Interviewer: The surface in question belongs to Acyl-CoA thioesterase-1, from Bacteria, and the shown sequence may be one domain of it. Helices and loops meet there, mixing greasy side chains, exposed backbone and positively charged arginines. A 64-residue minibinder covers it.
Target: MAWLSRQGRYERRRVLVHLALGLAGFASASAAAPAAAPAQPLIWAFGDSLAAGYGLPPAQGFTAQLQTALRRQGIAATVANGGVAGDTAAQGRARLRWGLRGLKRTPDLVIVELGANDMLRGLPVAQARANLDQILTELQRRRIPVLLAGMRSAPNLGPDYARAFDGMYPTLARTHRVPLYPFFLDGVAGQRSLIQRDGLHPNAQGVSIVVGRILPSVRQALS
Starting binder: MKSLKELIEIFDKAWETDDKELLKKLKEDFEEYWKKMLENSDLKFTDKEQQFQFAKILFVLSFE

Structure prediction before any mutation:
Amino acid sequence: MAWLSRQGRYERRRVLVHLALGLAGFASASAAAPAAAPAQPLIWAFGDSLAAGYGLPPAQGFTAQLQTALRRQGIAATVANGGVAGDTAAQGRARLRWGLRGLKRTPDLVIVELGANDMLRGLPVAQARANLDQILTELQRRRIPVLLAGMRSAPNLGPDYARAFDGMYPTLARTHRVPLYPFFLDGVAGQRSLIQRDGLHPNAQGVSIVVGRILPSVRQALS
Amino acid sequence: MKSLKELIEIFDKAWETDDKELLKKLKEDFEEYWKKMLENSDLKFTDKEQQFQFAKILFVLSFE
């Protein structure tokens, strides 16, 4: 009785307090308790013109704005720019290992943002998927966490192409067990006030919207 | 039928002026041009830049 009542009373008191606080405070939402985020995470935005900040001063691009947004939320992150304007998935794959060697250290997260230029060039979806698959495989072999940032096809490329291209990202995310941010340009695509004169690339305000929308996914992928 | 160069020029003007009625019409015109390209091998892109501009405009117009 003494042994059981002491350990059992402590355990039951902890359970009751936890259940009461958990129900009121959504204690299960504090998923950060199971894993601590890195103190100063290095994030590598590996992608095309959207990652590169095409047409913008460096301080207004995706990587700079994401870094600022994370730091305002108390995450002392560095976001390294791994964007190359115009890159296809094949071109990204070809430079992955060299790009990793150029970083000061192994990144704590890689945001993979590729495939839009494959679609815009009308390249086979199977080709884009195969190259993205190899990028994800290499990052997993290195035990580097990934957030996959998806894109959507132009619907006028035909329903079969659109279905294959749009479906590529969730399929890769499931296969590699990586988180997916489904549409990088969500909230920006088609919004003229958020797009540069080329009709495609976000302006500085558009990048702010992209960052605000991806930020929960980035924080989740860090935890 | 207008040439692809002419369609691209009309798109650039409609986009710059935010002419929503013309943009909706252009959506149909670019879709028709694409369909005819699939049916006629003589309607090819002149270079990779023209192909990129065409796909970009299709993507942008998809939100109209």
How does the starting binder sit on that surface, and how are edits judged?

Designer: In the model, the binder's third helix does much of the covering. Its Phe59 lies against the target's Met119, Ala154, Leu185 and Leu200, and its Phe63 against Phe183, Ala189 and Gly190. On the first helix, Trp15 meets the target's Arg192 and Gly199, while Asp18 forms a salt bridge with Arg192. Nothing here has been measured in a lab: structures are computed, and each effect is called from a structure prediction model's interface score. Each edit is tried on the working design, the best one so far.

Interviewer: The first trial is Ser62His. What does the serine do beforehand?

Designer: Ser62 sits on the third helix, against the target's Pro155. The edit scores about level with the working design, which stays unchanged. His62 still rests on Pro155, but Asp18 loses its salt bridge with the target's Arg192. Perhaps the kept proline contact offsets what is lost elsewhere.

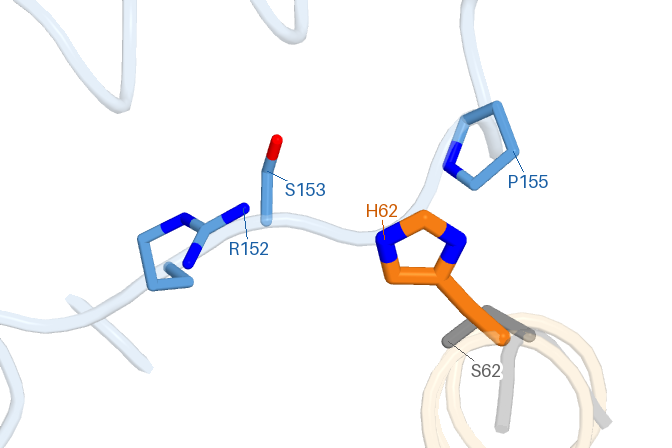
Close-up of Ser62His near the target's Arg152, Ser153 and Pro155, with the old side chain gray, the new one orange and the target blue. Throughout, dashed lines are the polar contacts of just the one model drawn; the text counts only contacts that most of the models share.

Interviewer: Next come three edits together: Trp34Gln, Gln51Lys and Ala55Asn. What do the old residues touch?

Designer: Trp34, on the second helix, only grazes the target's Asn156 and Leu157. Gln51 has equally light contact with Leu120, Arg121 and Gly122, and Ala55 lies on Leu120. The trio is predicted to bind far better, and all three edits are carried forward. Gln34 now hydrogen-bonds to the backbone of Asn156, Lys51 rests on Gly122, and Asn55 hydrogen-bonds to the backbone of Leu120 while touching Leu120 and Leu157. Polar side chains probably suit this exposed backbone, though the trial can't say which edit matters most.

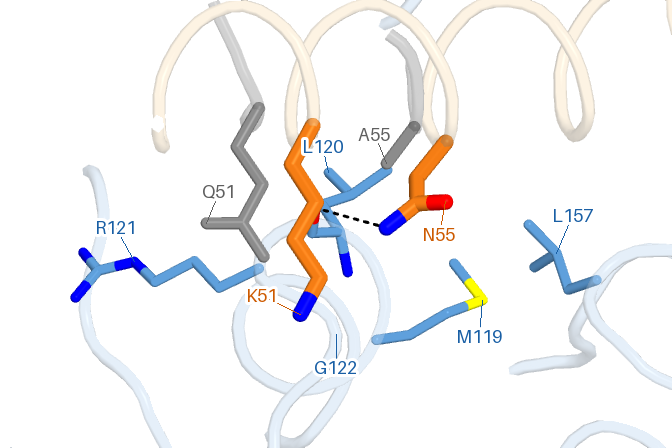
Close-up of Ala55Asn and Gln51Lys near the target's Met119, Leu120, Arg121, Gly122 and Leu157.

Interviewer: What about Leu58His, where the leucine lies on the target's Asn156 and Leu157?

Designer: This single edit on the third helix is expected to help a great deal, and it joins the working design. His58 keeps Asn156 but gives up Leu157. Trp15 also resettles, touching the target's Gly190 and Arg197 and hydrogen-bonding to the backbone of Gln196. An aromatic ring may suit Asn156 better than leucine's greasy branch, but the distant changes at Trp15 could contribute too.

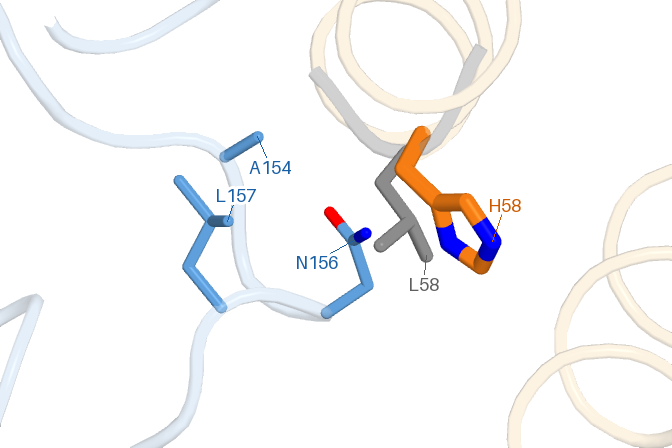
Close-up of Leu58His near the target's Ala154, Asn156 and Leu157.

Interviewer: Then Glu16Gln, Lys51Gln and Phe54Leu are tried together. What is at stake?

Designer: Glu16 forms a salt bridge with the target's Arg197, Lys51 hydrogen-bonds to the backbone of Arg121, and Phe54 just brushes Asn156. Together the edits are predicted to bind worse, so none is kept. Gln16 still hydrogen-bonds to Arg197, but without opposite charges; Gln51 loses its hydrogen bond, and Leu54 changes little. Either weakened polar contact could be responsible, and the trial doesn't separate them.

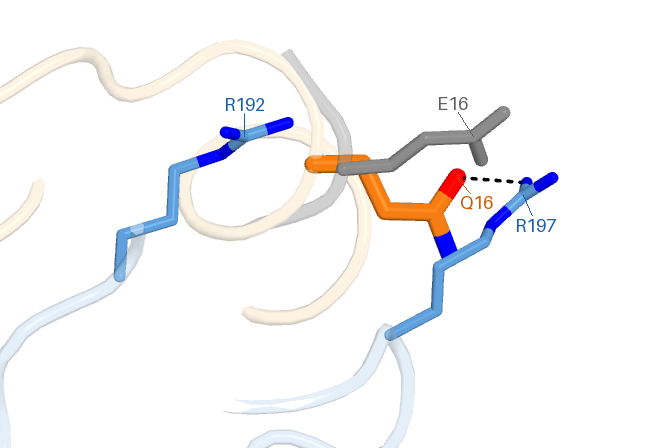
Close-up of Glu16Gln near the target's Arg192 and Arg197.

Interviewer: Another trio: Lys51Leu, Lys56Ala and Phe59Leu. What do these residues hold?

Designer: Lys51 still bonds to the backbone of the target's Arg121. Lys56 hydrogen-bonds to the backbone of Asp198 and covers Leu200. Phe59 fills a greasy pocket formed by Ala154, Phe183, Leu185, Ala189 and Leu200. The modelled interaction gets far weaker, and the working design stands. Leu51 leans on Arg121, Ala56 has only slight contact, and Leu59 keeps just Ala154, while the whole binder shifts. Lost polar bonds and lost greasy contact both fit, but no one edit can be blamed.

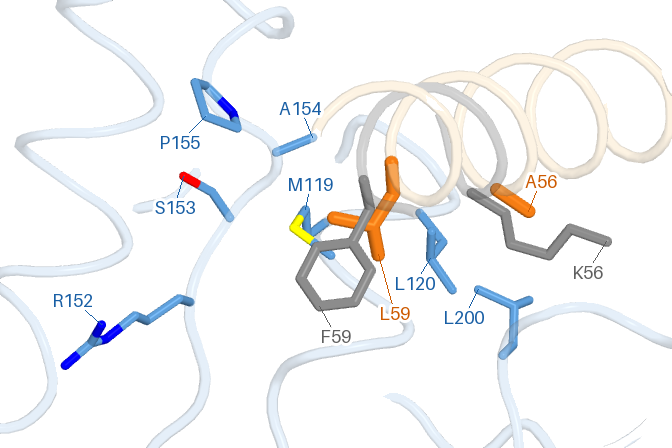
Close-up of Phe59Leu and Lys56Ala near the target's Met119, Leu120, Arg152, Ser153, Ala154, Pro155 and Leu200.

Interviewer: How does Glu64Ile fare, at the very end of the chain?

Designer: Glu64 has no lasting contact with the target. The edit scores above the working design and is carried forward. Yet Ile64 only skims the target's Gly190; Phe59 gains Met151 and Phe63 loses Gly190. These modest contact changes don't really explain the gain.

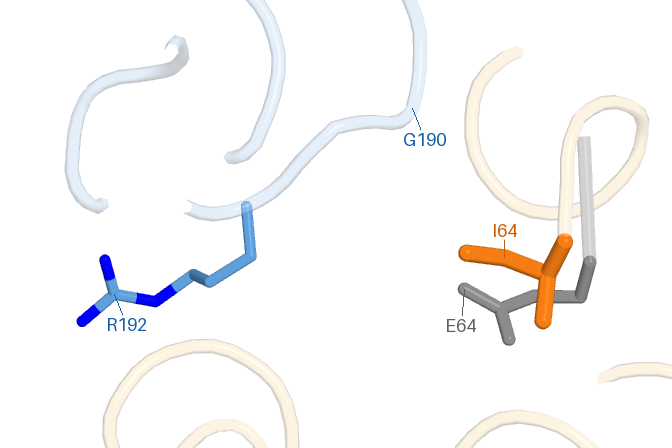
Close-up of Glu64Ile near the target's Gly190 and Arg192.

Interviewer: Now Lys56His, on its own. Lys56 reaches the backbone of Asp198 and lies on Leu200, correct?

Designer: Yes, both on the target. The edit is predicted to bind worse, so lysine stays. His56 keeps Leu200 but not the hydrogen bond to Asp198's backbone, and that lost polar contact is the likely reason.

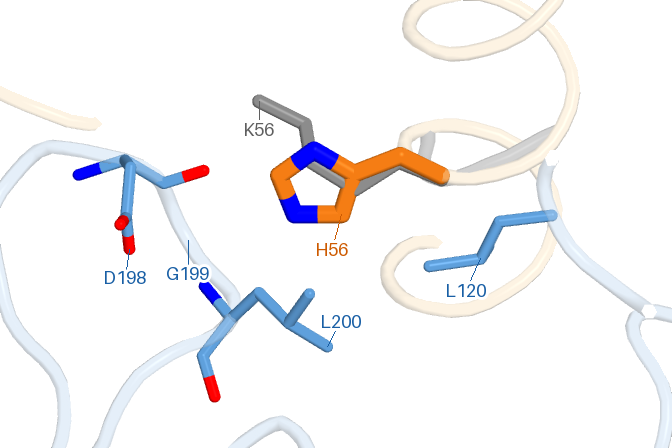
Close-up of Lys56His near the target's Leu120, Asp198, Gly199 and Leu200.

Interviewer: And His58Phe, at the position that now touches the target's Asn156?

Designer: The two versions are expected to perform about equally, and the working design keeps histidine. Phe58 holds Asn156 and adds Pro155. Since both side chains are aromatic, a ring may matter more here than polarity.

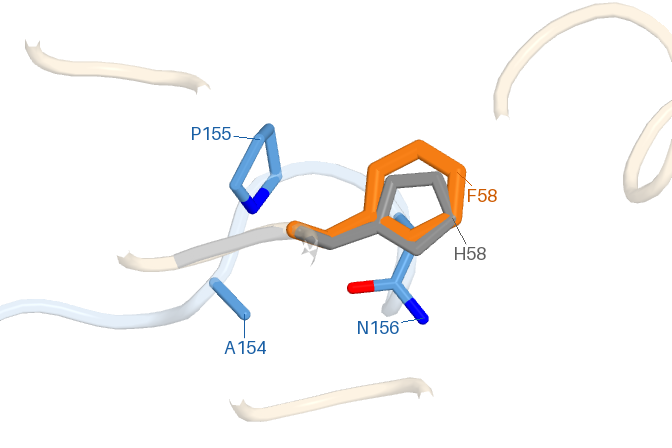
Close-up of His58Phe near the target's Ala154, Pro155 and Asn156.

Interviewer: Asp18Glu keeps the charge but lengthens the side chain. What does Asp18 touch?

Designer: It sits in a loop, against the target's Arg192. The prediction is essentially unmoved, and aspartate stays. Glu18 still meets Arg192, although the backbone of the binder's Glu16 loses its hydrogen bond to that arginine. Either acidic side chain plausibly suits a positive partner.

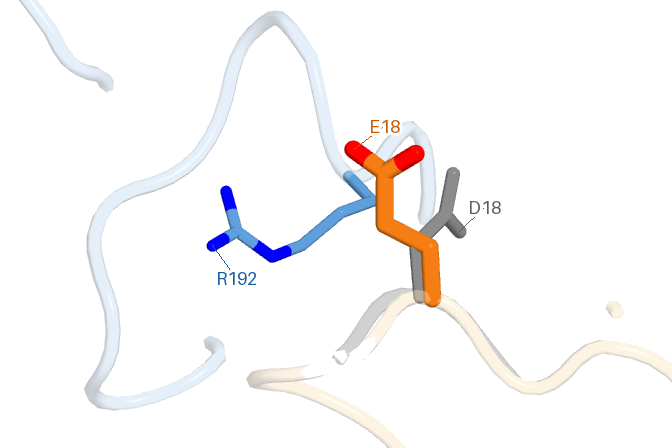
Close-up of Asp18Glu near the target's Arg192.

Interviewer: What of Glu16Tyr, on the first helix?

Designer: In the present working design, Glu16 touches the target only through its own backbone, which hydrogen-bonds to Arg192. The edit makes no clear difference and isn't carried forward. Tyr16 keeps that bond and also lies on Arg197. Because the bond comes from the backbone, it needn't depend on the side chain.

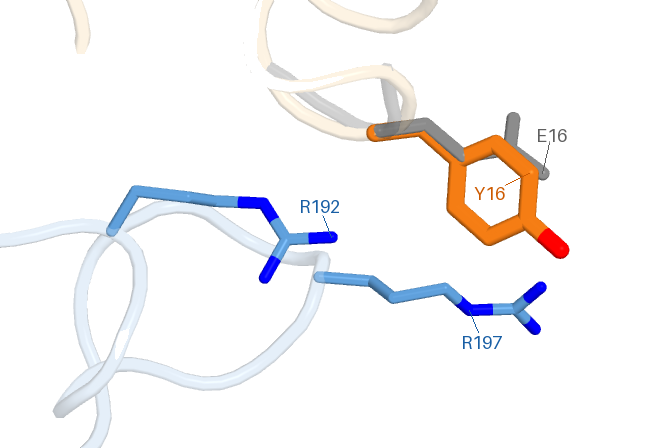
Close-up of Glu16Tyr near the target's Arg192 and Arg197.

Interviewer: Next, Glu16Ala, Asn55Ser and Phe59Val go in together. What do they replace?

Designer: Glu16 offers that backbone bond to Arg192. Asn55 hydrogen-bonds to the target's Asn156 and the backbone of Leu120, and Phe59 fills the pocket of Met151, Ala154, Phe183, Leu185, Ala189 and Leu200. The combination is predicted to bind far worse and is dropped. The model can't place this binder reliably, so there are no new contacts to interpret. Less greasy bulk at 59 may contribute, but the edits aren't separated.

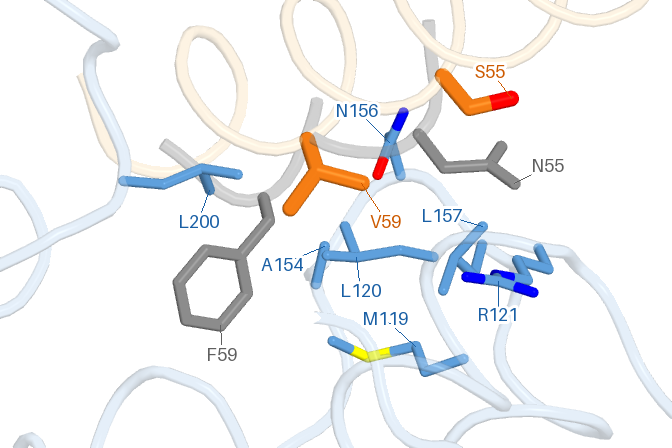
Close-up of Phe59Val and Asn55Ser near the target's Met119, Leu120, Arg121, Ala154, Asn156, Leu157 and Leu200.

Interviewer: Then Met37Lys, Asn55Ala and His58Met. What are the old contacts?

Designer: Met37 has no stable partner on the target; Asn55 bonds to Asn156 and Leu120's backbone; His58 rests on Asn156. The trio scores far below the working design, which remains as it is. Lys37 still finds no partner, Ala55 keeps only its contact with Leu120, and Met58 touches Pro155 and Asn156. The missing hydrogen bonds at 55 are a plausible cause, though not an isolated one.

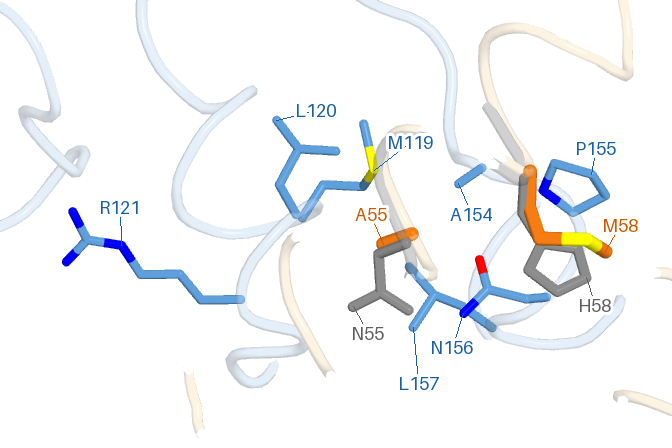
Close-up of Asn55Ala and His58Met near the target's Met119, Leu120, Arg121, Ala154, Pro155, Asn156 and Leu157.

Interviewer: Phe52Asn swaps a greasy ring for a polar side chain. Where does Phe52 sit?

Designer: On the third helix, against the target's Leu120. The edit is expected to hurt badly, so phenylalanine stays. Asn52 turns up against Arg121 instead, and Phe59 loses Ala189. A polar side chain is probably a poor match for Leu120.

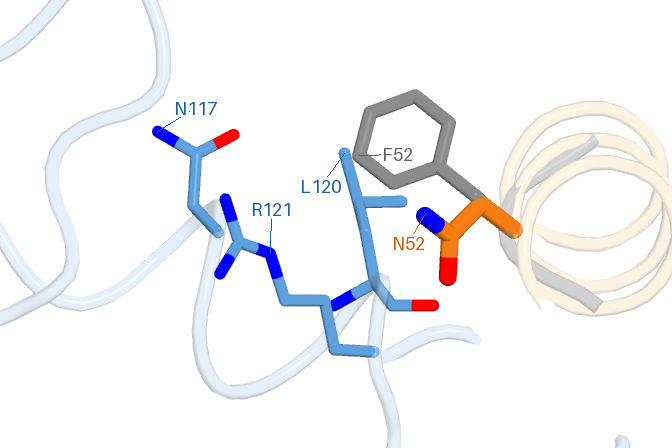
Close-up of Phe52Asn near the target's Asn117, Leu120 and Arg121.

Interviewer: What does Phe59Tyr do in that greasy pocket?

Designer: Phe59 touches Met151, Ala154, Phe183, Leu185, Ala189 and Leu200 there. With tyrosine, the modelled interaction gets weaker, and the edit is not kept. Tyr59 holds Met151, Ala154 and Leu200 but loses the other three. The added polar hydroxyl likely sits poorly among greasy neighbors.

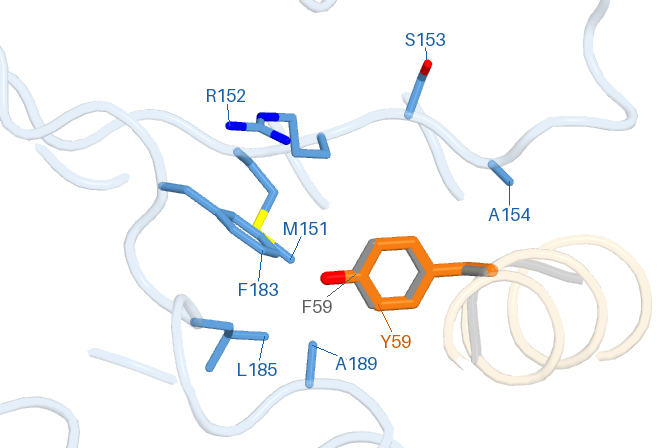
Close-up of Phe59Tyr near the target's Met151, Arg152, Ser153, Ala154, Phe183, Leu185 and Ala189.

Interviewer: Back at 52, Phe52Val stays greasy but is smaller. Does the contact with Leu120 survive?

Designer: The edit scores on a par with the working design, which keeps phenylalanine. Val52 does stay on the target's Leu120 and adds Arg121. Greasy character seems to count for more than an aromatic ring here.

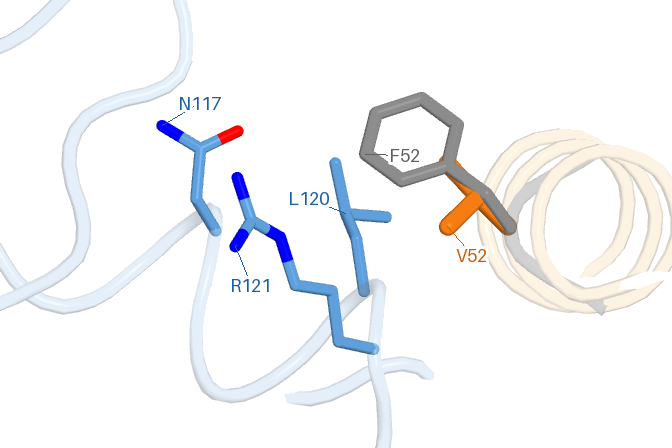
Close-up of Phe52Val near the target's Asn117, Leu120 and Arg121.

Interviewer: Asn55Phe, Lys56Arg and Phe59Ala arrive as a set. What do they put at risk?

Designer: Asn55's bonds to Asn156 and Leu120's backbone, Lys56's bond to Asp198's backbone, and Phe59's pocket contacts, all on the target. The set is predicted to bind far worse and is set aside. Again the model gives no dependable placement, so contacts can't say why. Alanine's small size at 59 may matter, but so may the other two edits.

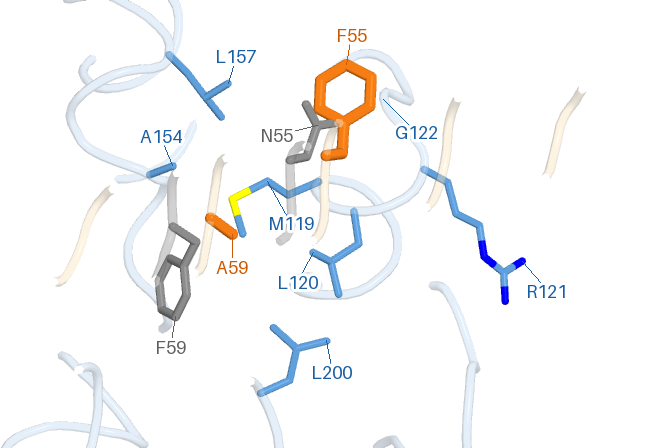
Close-up of Phe59Ala and Asn55Phe near the target's Met119, Leu120, Arg121, Gly122, Ala154, Leu157 and Leu200.

Interviewer: Phe59Ile tests that position alone. Can another greasy side chain fill the pocket?

Designer: Not according to the prediction: the edit is expected to hurt badly, and Phe59 stays. Ile59 touches only the target's Met119 and Ala154. Asp18 regains its salt bridge with Arg192, but Trp15 loses Gly190, Ile195 and the backbone of Gln196. Isoleucine is greasy but lacks the ring, which probably leaves the pocket less well filled.

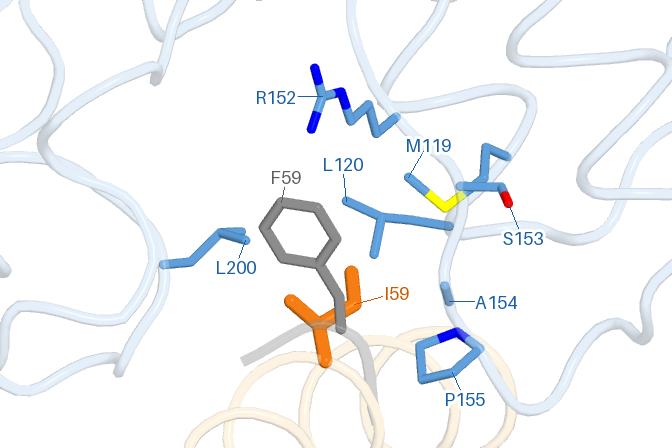
Close-up of Phe59Ile near the target's Met119, Leu120, Arg152, Ser153, Ala154, Pro155 and Leu200.

Interviewer: And Ser62Gly, which removes the side chain resting on the target's Pro155?

Designer: It is predicted to bind worse, so serine stays. Gly62 scarcely reaches Pro155, though Phe59 gains Met119. Having no side chain to offer the proline is the likely weakness.

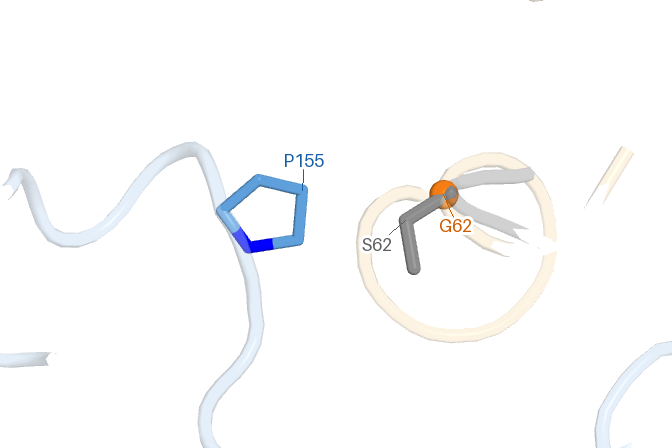
Close-up of Ser62Gly near the target's Pro155.

Interviewer: Which design comes out best overall?

Designer: The one carrying Trp34Gln, Gln51Lys, Ala55Asn, Leu58His and Glu64Ile. It is predicted to bind far better than the start.
Final binder: MKSLKELIEIFDKAWETDDKELLKKLKEDFEEYQKKMLENSDLKFTDKEQKFQFNKIHFVLSFI

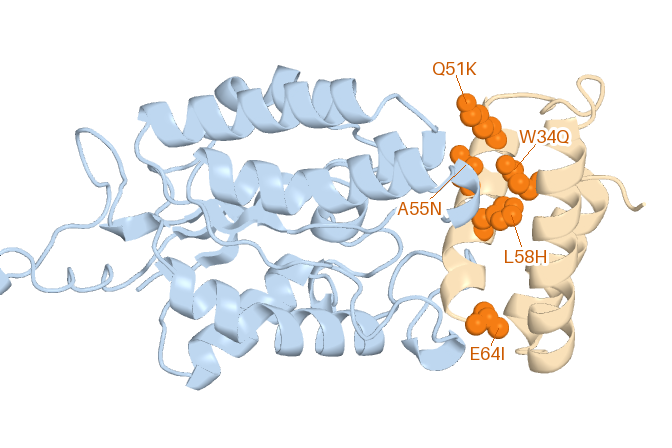
The whole final complex, with the target pale blue, the binder pale orange and the side chains that differ from the start shown as orange spheres.

Interviewer: So what does this target want from a binder?

Designer: Above all, the predictions favor phenylalanine at 59, in the pocket between Ala154 and Leu200. Tyrosine and isoleucine each lose ground alone, and leucine, valine and alanine appear only in losing combinations. At 52, facing Leu120, they favor a greasy side chain, phenylalanine or valine, over asparagine.

Around the pocket, polar reach pays. Lysine at 56 is favored over histidine for its bond to Asp198's backbone. Asparagine at 55 looks valuable beside Leu120 and Asn156, but it was only ever edited in company, as were glutamine at 34 and lysine at 51. At 58, an aromatic side chain, histidine or phenylalanine, suits Asn156; leucine does worse in an earlier design. At 62, serine or histidine can cover Pro155, while glycine should be avoided.

An acidic residue at 18 suits Arg192, and 16 accepts glutamate or tyrosine. Isoleucine at 64 is favored for reasons the contacts leave unclear. Trp15 touches much of the surface from Gly190 to Gly199, but it is never edited, so its importance is only inferred.